Interviewer: A valine in a surface loop sits against three side chains of our antibody Fv. It belongs to the target, a DUF6881 domain-containing protein from Archangiaceae, possibly just one domain of it.

The target sequence is: MRYSAVRWLHPGQDFPVLLLSEHDDAGWEQRKVDVYRDGRVGFADAQEAHETQLACVRIPGLDDVAKEMAFDPTVLTREEFEHHWARRKSGGTDYWKSVLRSHGRTPGP

The starting design is: VH: QVQLVQSGAEVKKPGASVKVSCKAFGYTFTWSLIHWVRQAPGQGLEWVGWIDAAYGDTRYAQKFQGRVTMTRDTSISTAYMELSRLRSDDTAVYYCARLLVLDPSLELDYWGQGTMVTVSS VL: DIQMTQSPSSVSASVGDRVTIACQASQSIKKYLNWYQQRPGKAPQLLIYKASNLESGVPSRFSGSGSGTDFTLTINSLQPEDFATYYCQQFYRTTATFGGGTKLEIK

The two are predicted to dock like this:
């Protein structure tokens, strides 16, 4: 399992600014949390989806790709991802605004 | 600057095959799907399929199943589309287009210049 | 595959007019619909992604709306450079589909 936080650098309000993902060793996304600028979240796994969906294609590992100017990937620990996953149903709270700040993303209104 | 550069025009007879190339510049090729889209003269856009540049996974439109093969060479950041058993109605401009796999909006943001494939007896 | 029906197939309009183009999916695609502009002899260019979001550099006279199966592109106050062909495109799951296109012509 690989765990990542990807900052998506865009000016819009209708797309996530932080993508939290769990992928298997073959690159298939198993769980995700998409965090919006205002602290809303979308999440998905094999059983449920809320405001997003699992990727339908495999995602390459962070060390296999050069940074794209619009995307800035970093590695998460399993423990960090599990902590975020446990709070996936608490979108729009101070928790998610603090998560954005910890990744260098200023929360919006 | 992101750019997709395609191979030159091709003239083929019915029953032959054609292989069109699409070379990527200015980004990490393995972060993308390369879509192939064709346009017959005076007609609309028709999706052919995509290839995952990192893993080589493919999806083809049902119409092209069994006649199209997409491959890539990551060492030269190049995707290929091969169409076999050509017919006159395969005459079209063939475009490649990029989809970033991390982009949740799933749009085709950069397009190649197109490759004209003419199939005539 | 998901079928995309685009209407009208062509429209004649004058500079300054407002034009509306419709696109309908055979099943729900949520908001996974994109709009492209194609000028004669050129590759298509992205205008609008995820139903309603303008691509960078696209003038604000373009707007998109809709979700589920019914989508609309609106062009307010047409300019000479807007006379082109417009395509909707879905990529909801693992396959993509284009609408038939709408050719926008000067009167």
């Amino acid at each position: 399992m690989r765990y990542s936080a990807v900052r998506w650098l865009h000016p819009g309000q209708d797309f996530p600014v932080l993508l939290l993902s769990e992928h298997d060793d073959a690159g298939w996304e198993q769980r995700k949390v998409d965090v919006y600028r205002d602290g809303r979240v979308g999440f998905a796994d094999a059983q449920e989806a809320h405001e997003t969906q699992l990727a339908c294609v495999r995602i390459p590992g962070l060390d296999d790709v050069a940074k794209e100017m619009a995307f800035d990937p970093t590695v998460l620990t399993r423990e960090e991802f599990e902590h975020h996953w446990a709070r996936r149903k608490s979108g729009g709270t101070d928790y998610w605004k603090s998560v954005l700040r910890s990744h260098g993303r200023t929360p919006g209104p | 600057q992101v750019q997709l550069v395609q191979s030159g025009a091709e003239v083929k007879k019915p029953g032959a095959s054609v292989k069109v190339s699409c070379k990527a510049f200015g980004y990490t090729f393995t972060w993308s799907l390369i879509h192939w889209v064709r346009q017959a003269p005076g007609q609309g856009l028709e999706w052919v399929g995509w290839i995952d540049a990192a893993y080589g996974d493919t999806r083809y439109a049902q119409k092209f199943q069994g006649r199209v093969t997409m491959t890539r060479d990551t060492s030269i950041s190049t995707a290929y589309m091969e169409l076999s058993r050509l017919r006159s109605d395969d005459t079209a401009v063939y475009y490649c287009a990029r989809l970033l796999v991390l982009d949740p909006s799933l749009e085709l943001d950069y397009w190649g210049q197109g490759t004209m494939v003419t199939v005539s007896s | 595959d998901i079928q995309m029906t685009q209407s009208p197939s062509s429209v004649s309009a004058s500079v300054g007019d407002r034009v509306t183009i419709a696109c309908q999916a055979s099943q729900s695609i949520k908001k996974y619909l994109n709009w492209y502009q194609q000028r004669p002899g050129k590759a298509p260019q992205l205008l609008i992604y995820k139903a309603s979001n303008l691509e960078s550099g696209v003038p604000s006279r373009f707007s998109g709306s809709g979700s589920g199966t019914d989508f609309t592109l609106t062009i307010n106050s047409l300019q000479p450079e807007d006379f082109a062909t417009y395509y909707c495109q879905q990529f909801y799951r693992t396959t993509a589909t284009f609408g038939g296109g709408t050719k926008l012509e000067i009167k």

How should we read the comparisons?

Designer: All structures and outcomes come from computation, and none from experiment. HC and LC mark the antibody's heavy and light chains, each numbered sequentially, and residues without either label are the target's.

Interviewer: What happens with HC A54L and HC P104A together?

Designer: The pair ranks worse than the start. HC A54 in CDR-H2 has no stable contact, while HC P104 in CDR-H3 rests against target W8 and P16. The variant cannot be placed reliably, so its contacts are unknown. Losing proline may loosen the loop, but either substitution could be responsible.

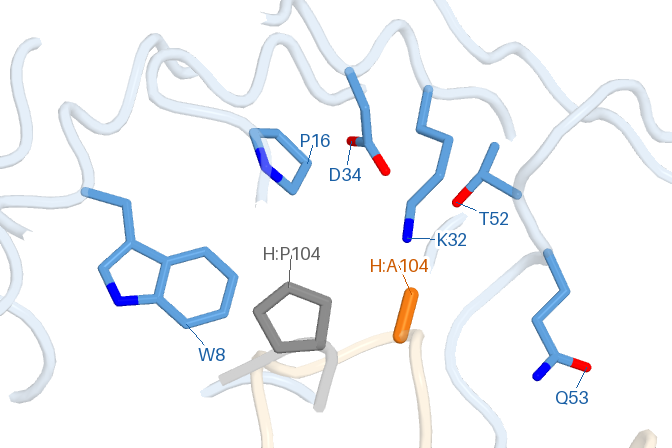
HC P104A is shown with the old side chain gray, the new one orange and target residues, including W8 and P16, blue. Only one of the repeated predictions is pictured each time, with dashes for its possible hydrogen bonds; the discussion ignores those that don't recur across predictions.

Interviewer: And LC K50V?

Designer: It comes out behind in the prediction, so the start remains the current lead. This CDR-L2 lysine only grazes target Y36, and the valine variant has no dependable pose. So faint a contact does little to explain the loss.

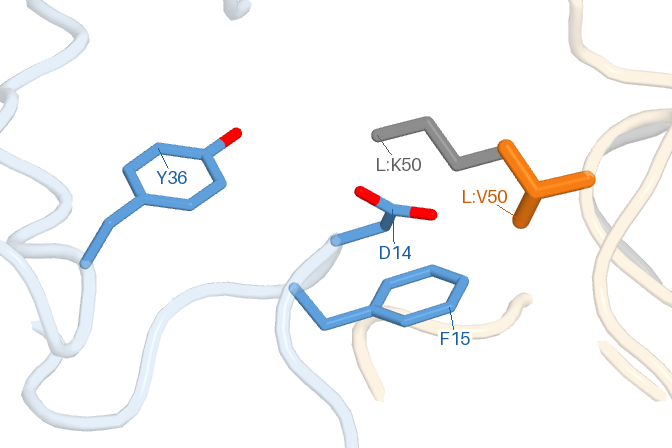
LC K50V is overlaid on the starting pose, beside target D14, F15 and Y36.

Interviewer: What about HC L33I with HC L106R?

Designer: Predicted affinity rises sharply, and both substitutions enter the current lead. HC 33 in CDR-H1 touches target V57 either way. In CDR-H3, HC L106 has no steady partner, whereas arginine lies against Q53 and C56 and hydrogen-bonds to the L54 backbone. Its long stem and hydrogen-donating tip plausibly suit this loop, though the round cannot divide the credit. Elsewhere, the HC T28 contact with V65 and the HC Y55 bond to the I59 backbone disappear, while the LC F91 backbone gains a bond to Q53.

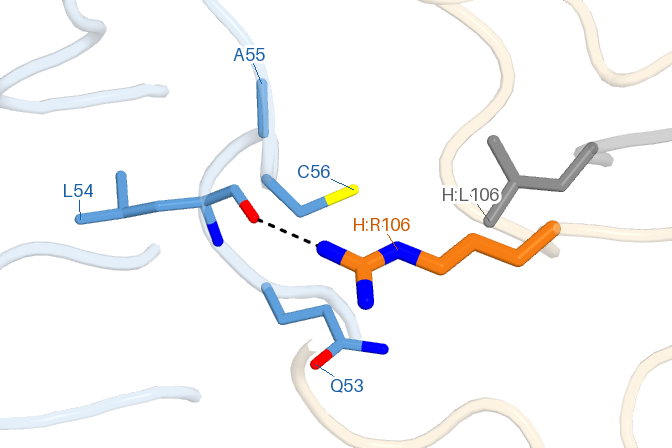
HC L106R appears with target Q53, L54, A55 and C56.

Interviewer: How does HC R106Y compare?

Designer: It is strongly disfavored by the calculation. Tyrosine touches Q53 and bonds to its backbone, but gives up C56 and the L54 bond. As a lone substitution, it shows that the arginine matters, probably because it engages more of the loop.

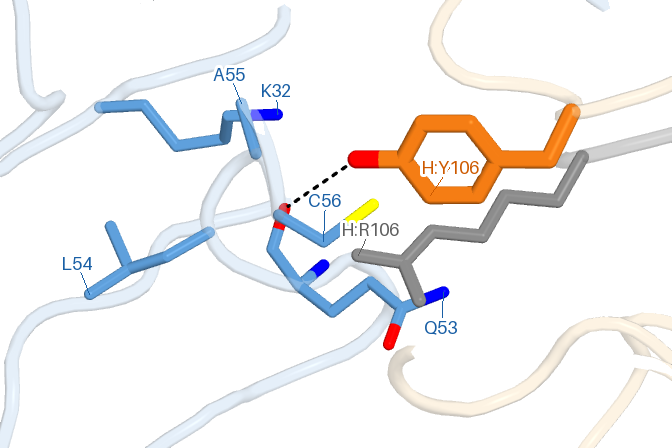
HC R106Y is drawn near target Q53, L54 and C56.

Interviewer: Suppose we combine HC Y27I and LC Y32S.

Designer: That is inferior to the current lead by the score. HC Y27 in CDR-H1 touches M69, while isoleucine finds no lasting partner. LC Y32 in CDR-L1 covers T52 and Q53 and bonds to the T52 backbone, while serine hardly reaches Q53. Other contacts come and go, but apparently do not make up for removing the two rings.

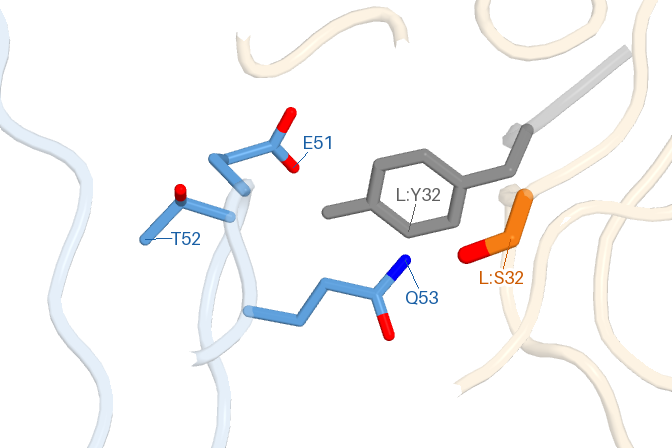
LC Y32S is shown beside target E51, T52 and Q53.

Interviewer: What do HC D57E and HC R106M do?

Designer: Predicted affinity falls steeply. In CDR-H2, glutamate keeps the aspartate's salt bridge to R58 and adds contact with W28. Methionine retains only Q53 among the arginine's partners, and its side chain cannot donate a hydrogen bond. That seems the likelier cost, and gains elsewhere, including a salt bridge from LC K50 to E51, do not offset it.

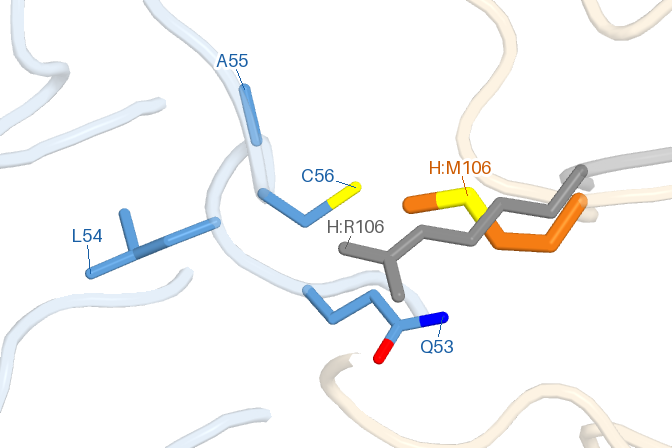
HC R106M appears alongside target Q53 through C56.

Interviewer: And HC R106F paired with LC K50H?

Designer: They rank far worse. In the current lead, HC R106 bonds to the L54 backbone, and LC K50 to Y36 and the E51 backbone. Phenylalanine has no polar tip and histidine has less reach than lysine, but without a trustworthy pose those explanations are conjecture.

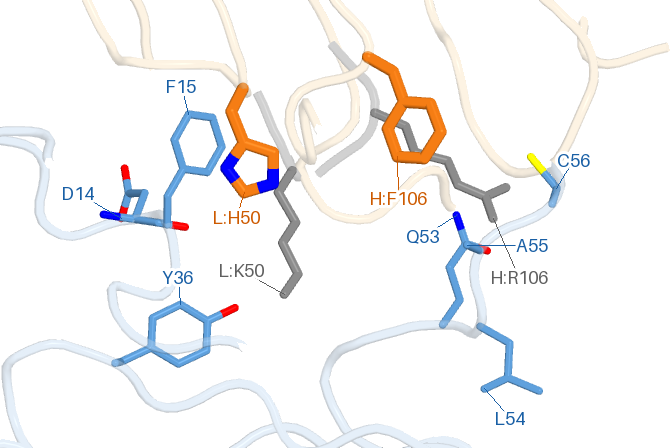
HC R106F and LC K50H are drawn with target residues including Y36, Q53, L54 and C56.

Interviewer: Where does HC T28I with HC Y55D land?

Designer: Far behind in the prediction. Beforehand, HC T28 in CDR-H1 touches M69, and HC Y55 in CDR-H2 lies across R58 and P60. The new contacts cannot be modelled with confidence. A small, charged aspartate may be a poor replacement for that broad ring, though its effect is not isolated.

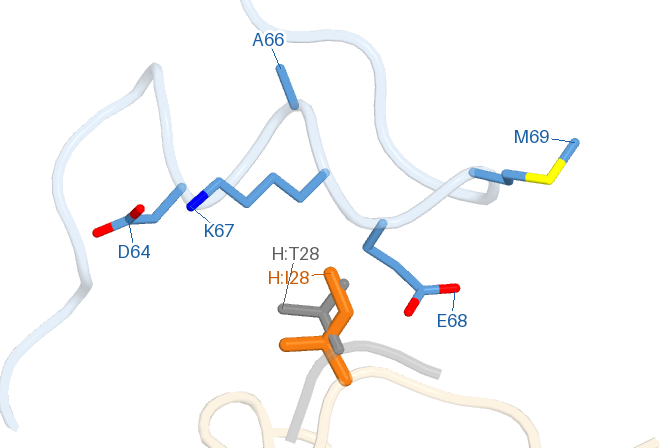
HC T28I is shown near target K67, E68 and M69.

Interviewer: How about HC Y55K and LC Y32Q?

Designer: The calculation heavily disfavors them. One tyrosine covers R58 and P60, the other T52 and Q53, and the variant's placement is uncertain. Flexible polar side chains may pack less well than rings, and lysine might also repel R58.

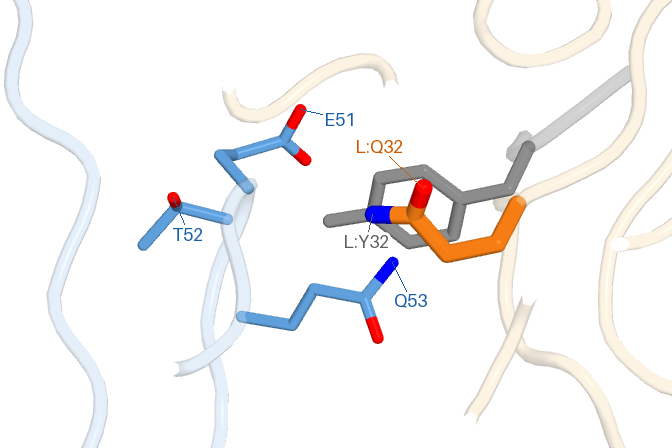
LC Y32Q appears with target E51, T52 and Q53.

Interviewer: What follows from HC R106L plus LC K30V?

Designer: A large fall in predicted affinity. Leucine keeps Q53 but loses C56 and the L54 bond, and HC A54 leaves P60. LC 30 in CDR-L1 is marginal either way, brushing A49 as lysine and E51 as valine. Since HC I33 is still present, this suggests that the arginine supplies much of the earlier gain.

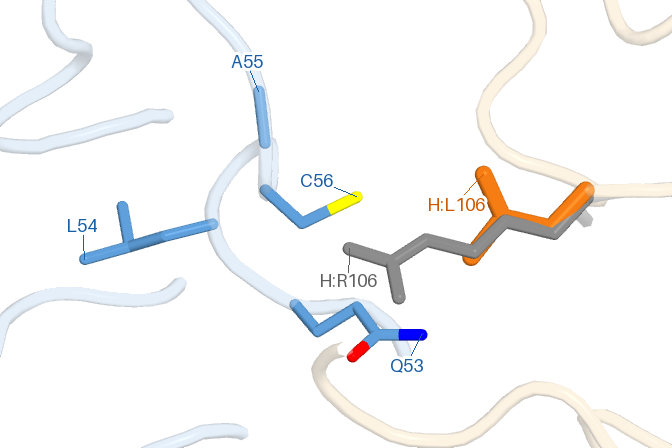
HC R106L is drawn beside target Q53, L54, A55 and C56.

Interviewer: What does HC W31L do?

Designer: It comes out ahead in the prediction and joins the current lead. The CDR-H1 tryptophan contacts I59, P60, L62 and V65, while leucine keeps P60 and V65 and trades the others for E68 and F71. HC T28 gains a bond to the E68 backbone, although HC A54 loses P60. The smaller hydrophobic side chain may let the loop settle more comfortably beside the target's short helix.

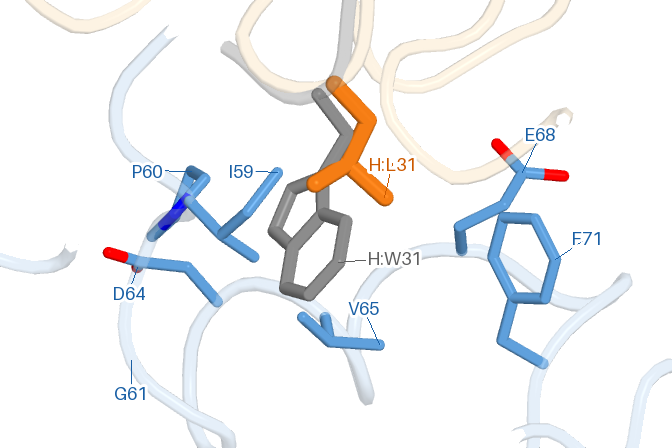
HC W31L is shown among target I59, P60, V65, E68 and F71.

Interviewer: And HC Y55F with LC K50R?

Designer: They rank about level with the current lead, which stays. Phenylalanine keeps R58 and P60 and adds I59. Arginine loses the lysine's bonds to Y36 and E51, only skimming Y36, and some CDR-H3 contacts shift. The tyrosine hydroxyl may be dispensable, or opposing effects may cancel.

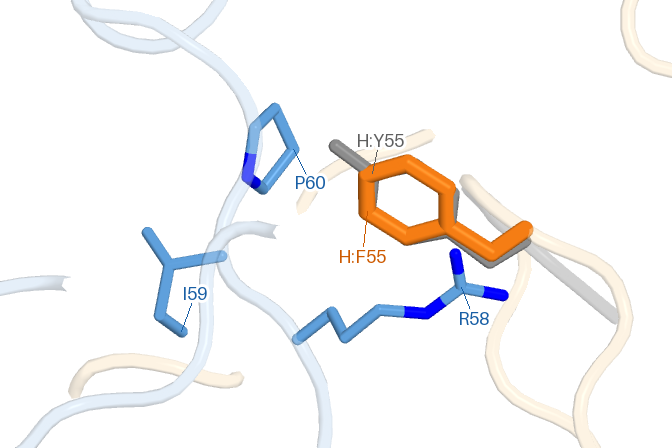
HC Y55F appears beside target R58, I59 and P60.

Interviewer: What about HC Y55W and LC K50I at those same positions?

Designer: That pair is far inferior by the score. Tryptophan holds R58 but loses P60, and isoleucine, unable to make the lysine's hydrogen bonds, scarcely meets E51. An oversized ring, the lost polar contacts or both could account for it.

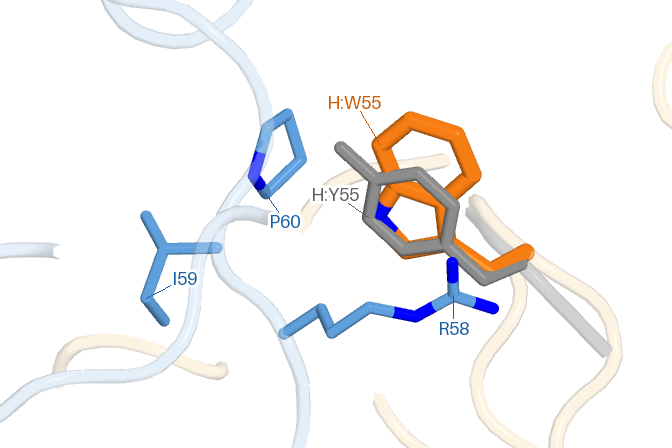
HC Y55W is drawn with target R58, I59 and P60.

Interviewer: How does LC Y92H fare?

Designer: Predicted affinity is essentially unchanged, and it is not kept. This CDR-L3 tyrosine only brushes Q53, and histidine has no consistent contact. A new bond from the HC P104 backbone to Q53 brings no evident benefit.

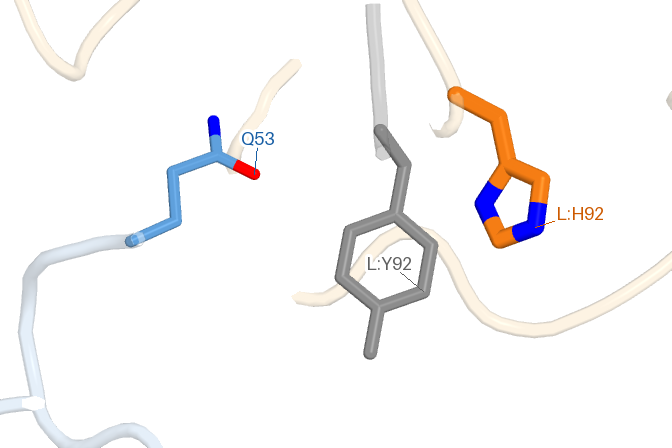
LC Y92H is shown with target Q53.

Interviewer: And LC N53K?

Designer: The calculation has no real preference, so the current lead stands. Both side chains touch D14 from CDR-L2, and lysine adds a salt bridge. Perhaps the cost of shedding water cancels the attraction, as often happens on protein surfaces.

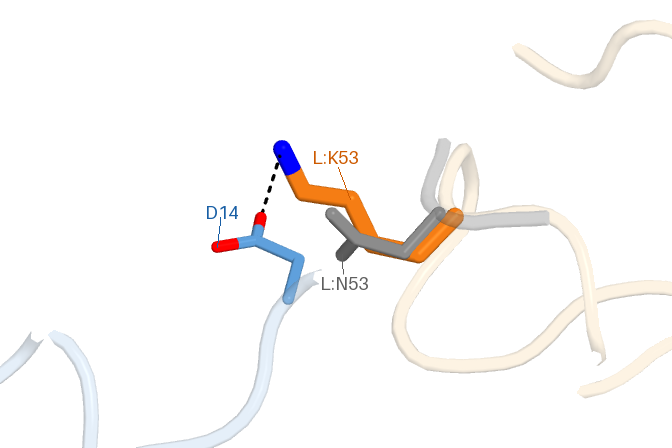
LC N53K appears next to target D14.

Interviewer: Which design is best overall?

Designer: The one carrying HC W31L, HC L33I and HC L106R, which ranks far better than the start and has a confidently predicted interface.

Its sequence is: VH: QVQLVQSGAEVKKPGASVKVSCKAFGYTFTLSIIHWVRQAPGQGLEWVGWIDAAYGDTRYAQKFQGRVTMTRDTSISTAYMELSRLRSDDTAVYYCARLLVLDPSRELDYWGQGTMVTVSS VL: DIQMTQSPSSVSASVGDRVTIACQASQSIKKYLNWYQQRPGKAPQLLIYKASNLESGVPSRFSGSGSGTDFTLTINSLQPEDFATYYCQQFYRTTATFGGGTKLEIK

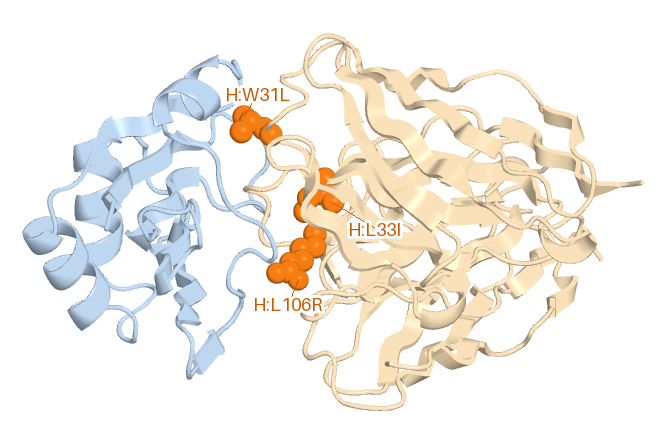
The whole complex shows the target in pale blue and the binder in pale orange, with side chains that differ from the start as orange spheres.

Interviewer: So what does this target want from a binder?

Designer: The predictions favor arginine at HC 106, lying along Q53 and C56 and bonding to the L54 backbone, and leucine over tryptophan at HC 31, against P60, V65 and F71. In the modelled interface, hydrophobic HC I33, HC W50 and HC V101 surround V57, HC L102 meets I59 and F71, and acidic HC D57 pairs with R58.

Less certainly, since the evidence comes mostly from paired substitutions, they favor tyrosine or phenylalanine at HC 55, tyrosine at LC 32 and a long, basic side chain at LC 50. They argue against aromatic or purely hydrophobic replacements at HC 106, branched hydrophobic ones at LC 50, and removing the rings at HC 55 or LC 32. LC 53 and LC 92 each tolerate the substitution tried, with no predicted gain.